Engineer: The target is an RNA-binding protein from Porphyromonas, or possibly one domain of it, and the binder is an antibody Fv.

Target sequence: MQKRYPEKIGTVLKEWLEKEADFAEGVYQDKALQLFRKKMAPIAGHIKESSCRHNTLYVRMRSSAMAQMLRENKEQIMQSINEDLNYIAIEDIRIFN

Starting design: VH: EVQLVESGGGLVQPGGSLRLSCAASGYTISDYANNWVRQAPGKGLEWVGMIIPDHGLLRYNQKFKDRFTISVDKSKNTLYLQMNSLRAEDTAVYYCARSLLKGYRSPFGYWGQGTLVTVSS VL: DIQMTQSPSSLSASVGDRVTITCRASKTVRKSLAWYQQKPGKAPKLLIYSASSLQSGVPSRFSGSGSGTDFTLTISSLQPEDFATYYCQQSRYIVYTFGQGTKVEIK

The predicted pose of the binder on its target:
Amino acid sequence: MQKRYPEKIGTVLKEWLEKEADFAEGVYQDKALQLFRKKMAPIAGHIKESSCRHNTLYVRMRSSAMAQMLRENKEQIMQSINEDLNYIAIEDIRIFN
Amino acid sequence: EVQLVESGGGLVQPGGSLRLSCAASGYTISDYANNWVRQAPGKGLEWVGMIIPDHGLLRYNQKFKDRFTISVDKSKNTLYLQMNSLRAEDTAVYYCARSLLKGYRSPFGYWGQGTLVTVSS
Amino acid sequence: DIQMTQSPSSLSASVGDRVTITCRASKTVRKSLAWYQQKPGKAPKLLIYSASSLQSGVPSRFSGSGSGTDFTLTISSLQPEDFATYYCQQSRYIVYTFGQGTKVEIK
């Protein structure tokens, strides 16, 4: 079968594959947020809001003491989430109070 | 314990072919990103390509795409690198490496000891 | 392809010194940055993943920092066994690319 698509089509395919990779990232980031909320259930009353985008969890805490405790443990929390997912979904946790 | 053992390296003439093997133990090879990385003598590291068999994901450094083929034999838990049309610049130690976690964005947590390929007339 | 540029290409330091190696990516790799140690005749060994996460079994004198395009590996108190070549690697985009390496020599 003769190719009708010159090198411009090769560029479009590359861009399409990059979009597919970004979609898979979104699925894992949603799973990571859900897993974070499950793991933090015992302290959920101290969490004002949480979200995940660009491989980063954003967490607003109601108290500075709980915010500091979370900051001191964020590496372990990220590692736990990523290990449970068996995928590097979270690369940082940014904590606000 | 995860272990990776490369074999099949040796001396080959330009234009020749060689198949490298990487025997894996301590994990199921089809579950992870399995990579080939090479290092020319005295030089840095260069990624060759990878396969994630369960995801049907096969990717190459485009420098090698037409000459090198990565495959897996699930029954032997073994990764292969078929190298064709070899050139002097393909002289290197070839490593197999498994991703630390599943997925293609993971770095390489486990490495074999490498096998030397020498392409010389 | 994303170019990974390490600095310096080599350095000499004494046991006990604080050593800093930098790695710059030609476009953002977010936190998808790893550091490897390689001793002569040996395979690379993963030290740091996700820019700052210490791999299991790696001494705590090793630390990593940075995001986006600029990354740093720090050895807080250099030991004789840290004589090696260090590589950064991005895993955000295929093709995966490594820095050119930094050779650390003990004075």

Where does the antibody sit?

Analyst: On a surface of helices, loops and a strand, rich in acidic side chains. All structures and outcomes here are computed predictions, not measurements. Numbering is sequential along each chain; residues marked VH or VL are the antibody's, and the rest are the target's.

In CDR-H3, VH Leu101 rests against the loop of Asn86, Tyr87 and Ile88, VH Lys102 pairs backbones with Asn86, and VH Arg105 forms a salt bridge with Glu25. VL supplies hydrogen bonds to Asn55, Glu75, Gln79 and Glu91.

Engineer: What does VH Leu101Tyr do?

Analyst: This mutant is superior by the score and becomes the reference, the design that later replacements build on and are compared with. Tyrosine keeps the leucine's contacts with Asn86, Tyr87 and Ile88 and also reaches Glu83. The larger ring probably covers this patch more fully.

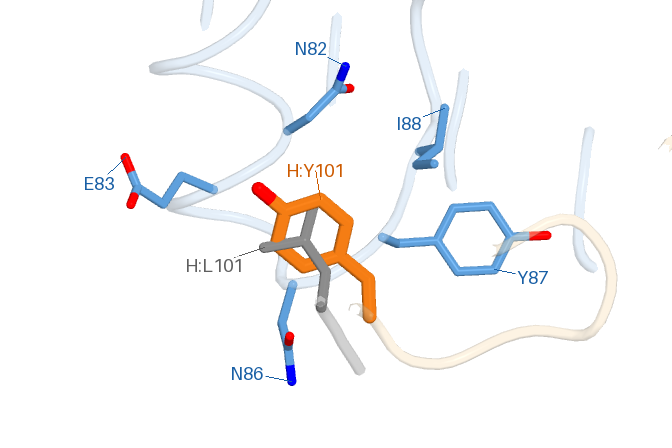
VH Leu101Tyr beside Asn82, Glu83, Asn86, Tyr87 and Ile88, with the old side chain gray, the new one orange and target residues blue. Here and below, any dashes link polar atoms that lie close in one sampled model; the text goes by what most predictions agree on, which may be fewer bonds.

Engineer: And VL Arg30Ser/Tyr49Leu/Ser53Arg?

Analyst: By the score it is inferior. VL Arg30 bonds to Asn55 and the His54 backbone and pairs with Glu91, whereas serine offers only a hydrogen bond to Glu91. VL Arg53 stays against Gln79 but lacks the serine's bond to Glu75, and VL Leu49 merely grazes Ile88. These polar losses may outweigh a new bond from VH Arg105 to Asn55.

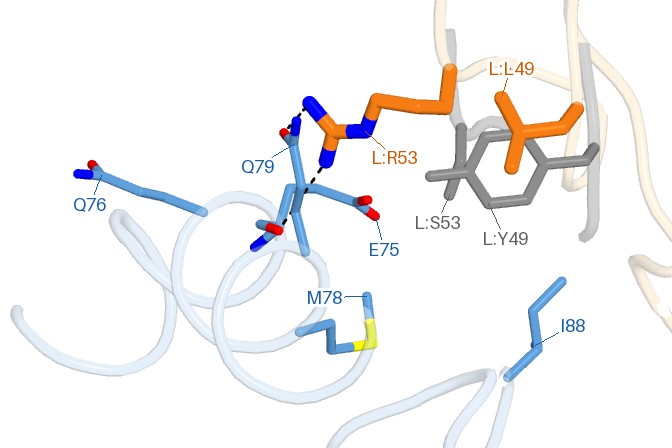
VL Tyr49Leu/Ser53Arg near Glu75, Gln79 and Ile88.

Engineer: How does VH Leu57Ile fare?

Analyst: It scores about level, so the reference stands. Neither side chain at this CDR-H2 position holds a lasting contact here. Elsewhere, VL Lys31 meets Asp92 while VL Arg30 loses its salt bridge with Glu91.

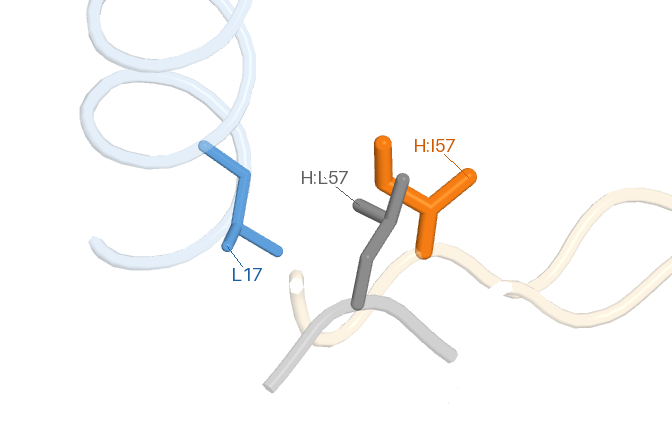
VH Leu57Ile with Leu17.

Engineer: What about VH Arg59Lys/Tyr101Asn with VL Tyr49Thr?

Analyst: That mutant is far inferior by the score, and it cannot be placed reliably on the target. In the reference, VH Arg59 and VL Tyr49 only brush the surface, while VH Tyr101 lies across Glu83 and the adjoining loop. Losing that ring is a plausible cause, though this combination does not isolate it.

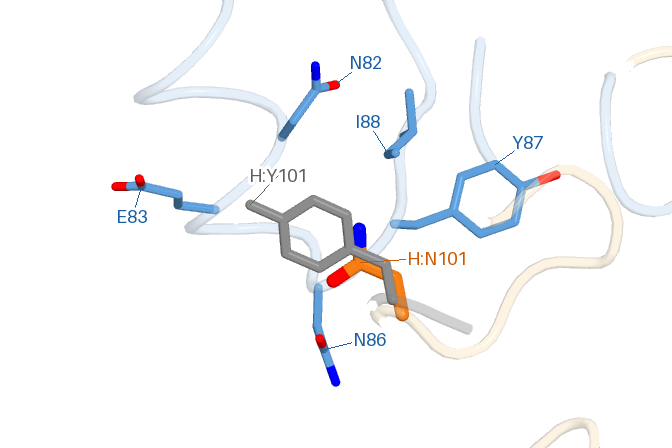
VH Tyr101Asn beside Glu83, Asn86, Tyr87 and Ile88.

Engineer: What comes of VL Ser91Tyr, in CDR-L3?

Analyst: A superior score, and a new reference. The serine has no stable contact, but tyrosine is long enough to hydrogen-bond with Glu91. VH Pro107 also settles against Ile88, VL Lys31 against Asp92 and VL Ser50 against Glu91. Together these apparently outweigh the bonds VL Arg30 loses to His54, Asn55 and Glu91.

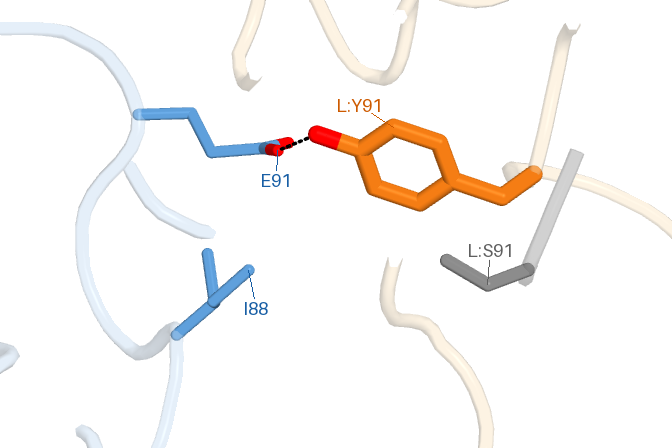
VL Ser91Tyr with Ile88 and Glu91.

Engineer: Take VH Tyr101Gly/Gly103Tyr with VL Ser53Asp.

Analyst: The score rates it far inferior, and no dependable binding arrangement emerges. Glycine removes the VH Tyr101 ring, a bulky side chain arrives where VH Gly103 skims Tyr87, and an acid replaces the VL serine bonded to Glu75. Lost packing, crowding and charge repulsion are all possible, but cannot be separated.

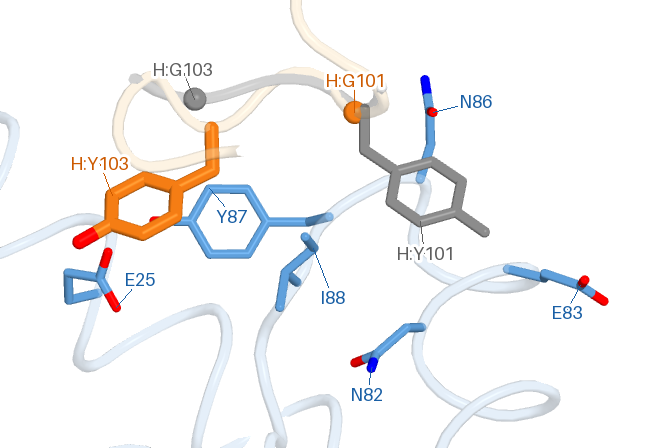
VH Tyr101Gly/Gly103Tyr laid onto the reference pose, near Glu25, Glu83, Asn86, Tyr87 and Ile88.

Engineer: How about VL Ser50Arg, in CDR-L2?

Analyst: It is inferior by the score, and by a wide margin. Arginine gains a salt bridge with Glu75 and lies against Ile88 and Glu91, but gives up the serine's hydrogen bond to Glu91. The antibody shifts, and VL Ser53 no longer rests on Gln79. The position seems to need a small side chain, even with complementary charges nearby.

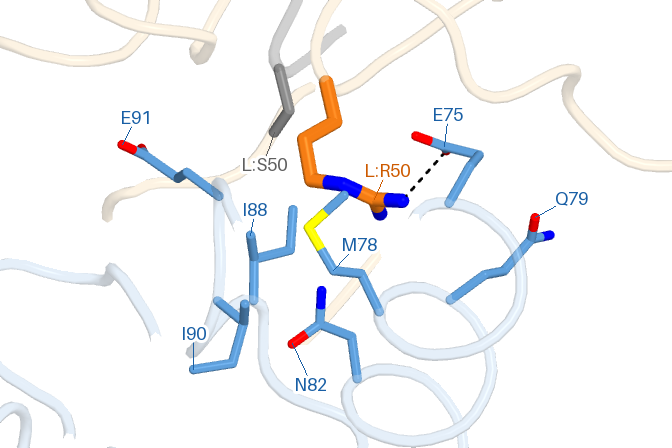
VL Ser50Arg among Glu75, Gln79, Ile88 and Glu91.

Engineer: And VH Tyr101Leu with VL Val29Ile/Tyr91Ser?

Analyst: This one also scores far inferior. It undoes both retained replacements, removing the VH Tyr101 contact with Glu83 and the VL Tyr91 bond to Glu91, while VL position 29 has no steady contact either way. The antibody moves, and new bonds from VL Arg30 and VL Tyr49 evidently do not compensate.

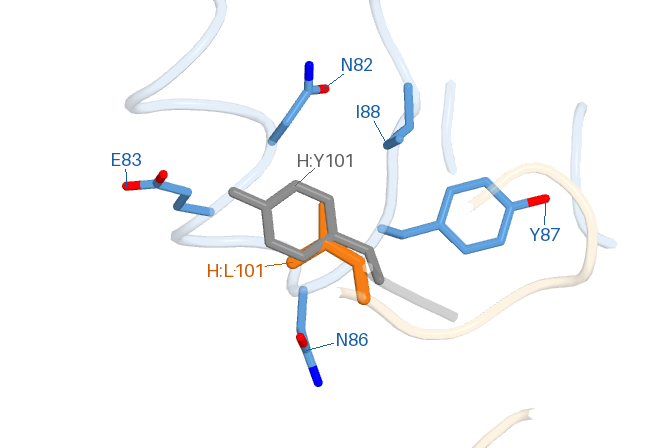
VH Tyr101Leu beside Glu83, Asn86, Tyr87 and Ile88.

Engineer: What does VH Tyr101Asn do alone?

Analyst: By the score, it is far inferior to the reference. Asparagine still touches Asn86, Tyr87 and Ile88, and even adds a hydrogen bond to Asn86. However, it falls short of Glu83, and VL Ser50 loses its packing against Glu91. A small polar group appears to be a poor substitute for a broad aromatic surface here.

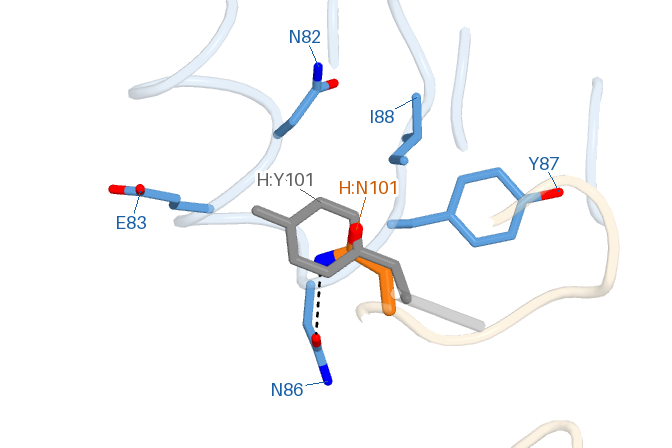
VH Tyr101Asn with Asn82, Glu83, Asn86, Tyr87 and Ile88.

Engineer: What happens with VH Arg105Gly?

Analyst: The mutant comes out far inferior by the score. Glycine cannot make the salt bridge to Glu25, and the antibody's placement becomes uncertain. That charge pair probably anchors CDR-H3, although glycine may also loosen the loop itself.

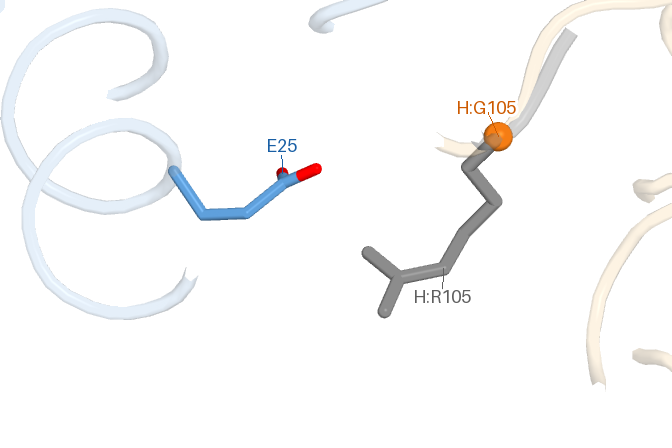
VH Arg105Gly laid onto the reference pose, with Glu25.

Engineer: And VL Lys31Arg, in CDR-L1?

Analyst: Superior by the score, it takes over as the reference. Arginine keeps the lysine's charge and its contacts with Glu91 and Asp92, and adds a hydrogen bond to the Glu91 backbone, plausibly because its guanidinium group offers more donors. VH Arg105 also gains a salt bridge with Glu91 and a bond to the Ile88 backbone.

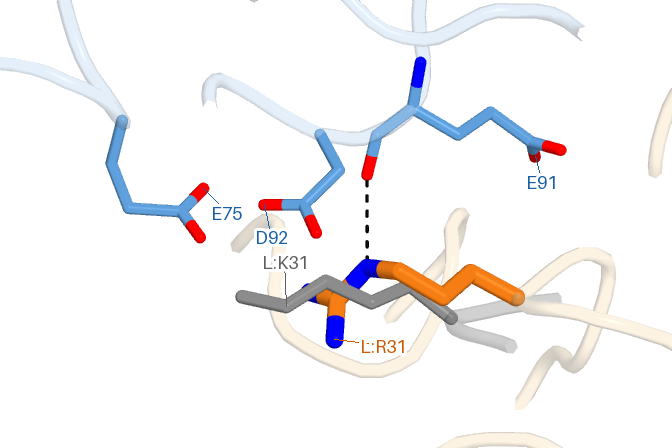
VL Lys31Arg near Glu75, Glu91 and Asp92.

Engineer: How does VH Tyr32Val with VL Leu54Gln/Tyr91Thr compare?

Analyst: Its score is inferior. Both tyrosines give way to shorter residues, costing the hydrogen bonds from VH Tyr32 to Asn86 and from VL Tyr91 to Glu91. VH Arg105 loses its links to Ile88 and Glu91, and VL Ser50 its bond to Glu91. VL position 54 bonds to Gln79 through its backbone with either side chain, so the tyrosines are the likelier explanation.

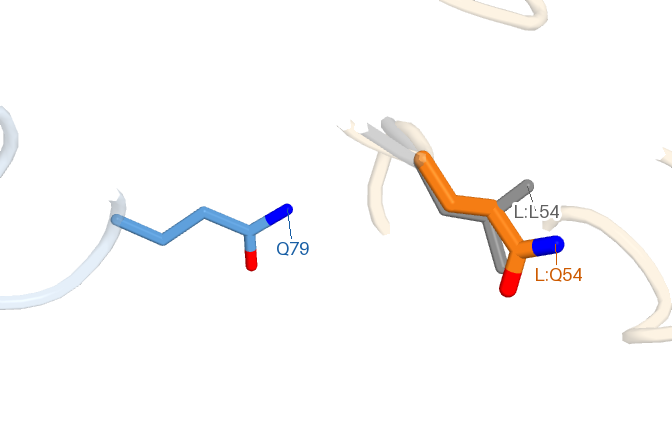
VL Leu54Gln with Gln79.

Engineer: What about VH Ser106Asn with VL Arg30Tyr/Ile94Lys?

Analyst: The score places it superior, and all three replacements enter the reference. VL Lys94 forms a salt bridge with Glu18, where isoleucine has no lasting contact. VL Tyr30 rests on His54 as the arginine does, and VH position 106 still only skims Ile88. VH His55 gains bonds to Glu20 and the Leu17 backbone, while some packing on Ala21, Gln79 and Asn82 disappears. Fuller engagement of the Glu18 helix may explain the gain, but no single replacement can be credited.

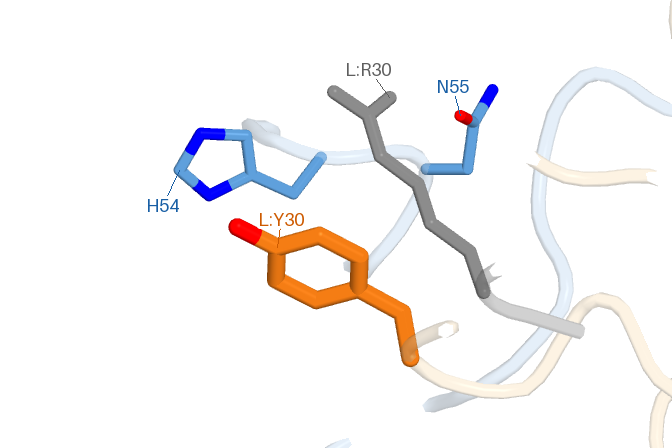
VL Arg30Tyr beside His54 and Asn55.

Engineer: And VH Asn106Ile?

Analyst: It proves inferior by the score. Isoleucine sits against Ile88, which asparagine only grazes. VL Tyr49 also closes on Ile88, and VH Tyr104 on Ala21 and Ala24. These added contacts do not explain the result.

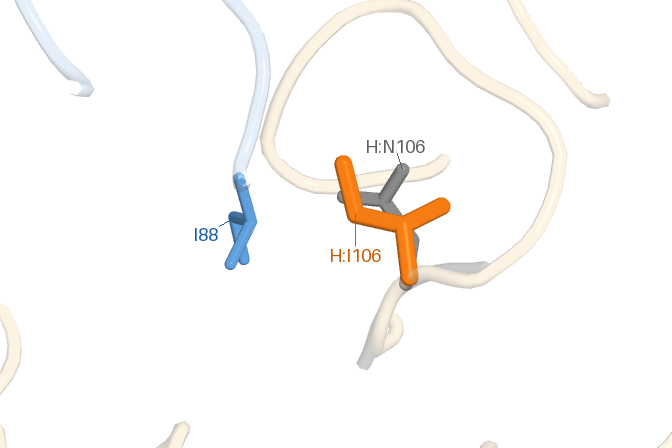
VH Asn106Ile with Ile88.

Engineer: What comes of VH Arg59Gln/Tyr101Pro with VL Leu54Val?

Analyst: A far inferior score. Glutamine forfeits the salt bridge that VH Arg59 now makes with Glu18, proline misses Glu83, and VL Val54 loses a faint contact with Gln79. The antibody shifts, bringing VH Lys65 near the like-charged Lys14 and parting VH Tyr32 from Asn86 and VH His55 from Leu17. Proline may also distort CDR-H3, though each replacement's share is unclear.

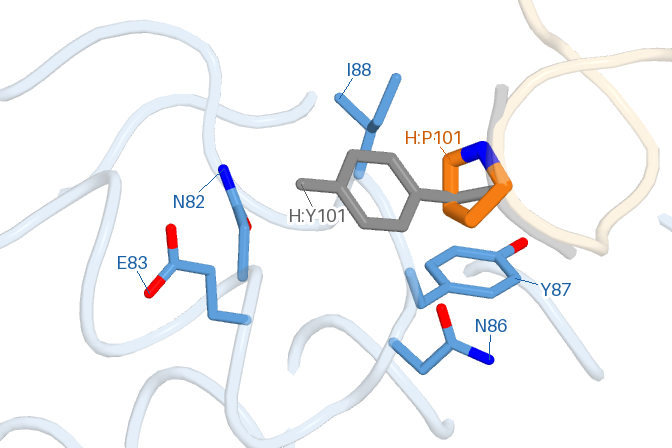
VH Tyr101Pro beside Glu83, Asn86, Tyr87 and Ile88.

Engineer: Which design is best overall?

Analyst: The one carrying VH Leu101Tyr/Ser106Asn and VL Arg30Tyr/Lys31Arg/Ser91Tyr/Ile94Lys. It is far superior to the start by the score, and its interface is predicted with confidence.

Final design: VH: EVQLVESGGGLVQPGGSLRLSCAASGYTISDYANNWVRQAPGKGLEWVGMIIPDHGLLRYNQKFKDRFTISVDKSKNTLYLQMNSLRAEDTAVYYCARSLYKGYRNPFGYWGQGTLVTVSS VL: DIQMTQSPSSLSASVGDRVTITCRASKTVYRSLAWYQQKPGKAPKLLIYSASSLQSGVPSRFSGSGSGTDFTLTISSLQPEDFATYYCQQYRYKVYTFGQGTKVEIK

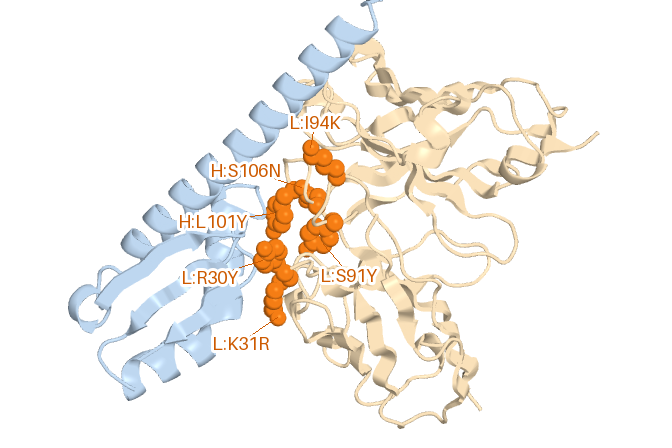
The whole final complex, with the target pale blue, the binder pale orange and side chains that differ from the start as orange spheres.

Engineer: So what does this target want from a binder?

Analyst: The predictions favor a broad aromatic side chain at VH 101, spanning Glu83 and the loop from Asn86 to Ile88, with VH Tyr32 and the VH Lys102 backbone bonding to Asn86. They favor arginine at VH 105, pairing with Glu25 and Glu91, and hydrogen-bond donors around Glu91: long ones at VL Arg31 and VL Tyr91, small ones at VL Ser32 and VL Ser50. VL Ser52 and VL Ser53 bond to Glu75. Positive charges at VH 59 and VL 94 appear to suit Glu18, although that evidence comes only from combined replacements.

The predictions disfavor shrinking VH Tyr101, removing the VH Arg105 side chain, and placing arginine at VL 50 or isoleucine at VH 106. An added salt bridge or packing contact is not enough in itself, especially when it displaces the surrounding interface.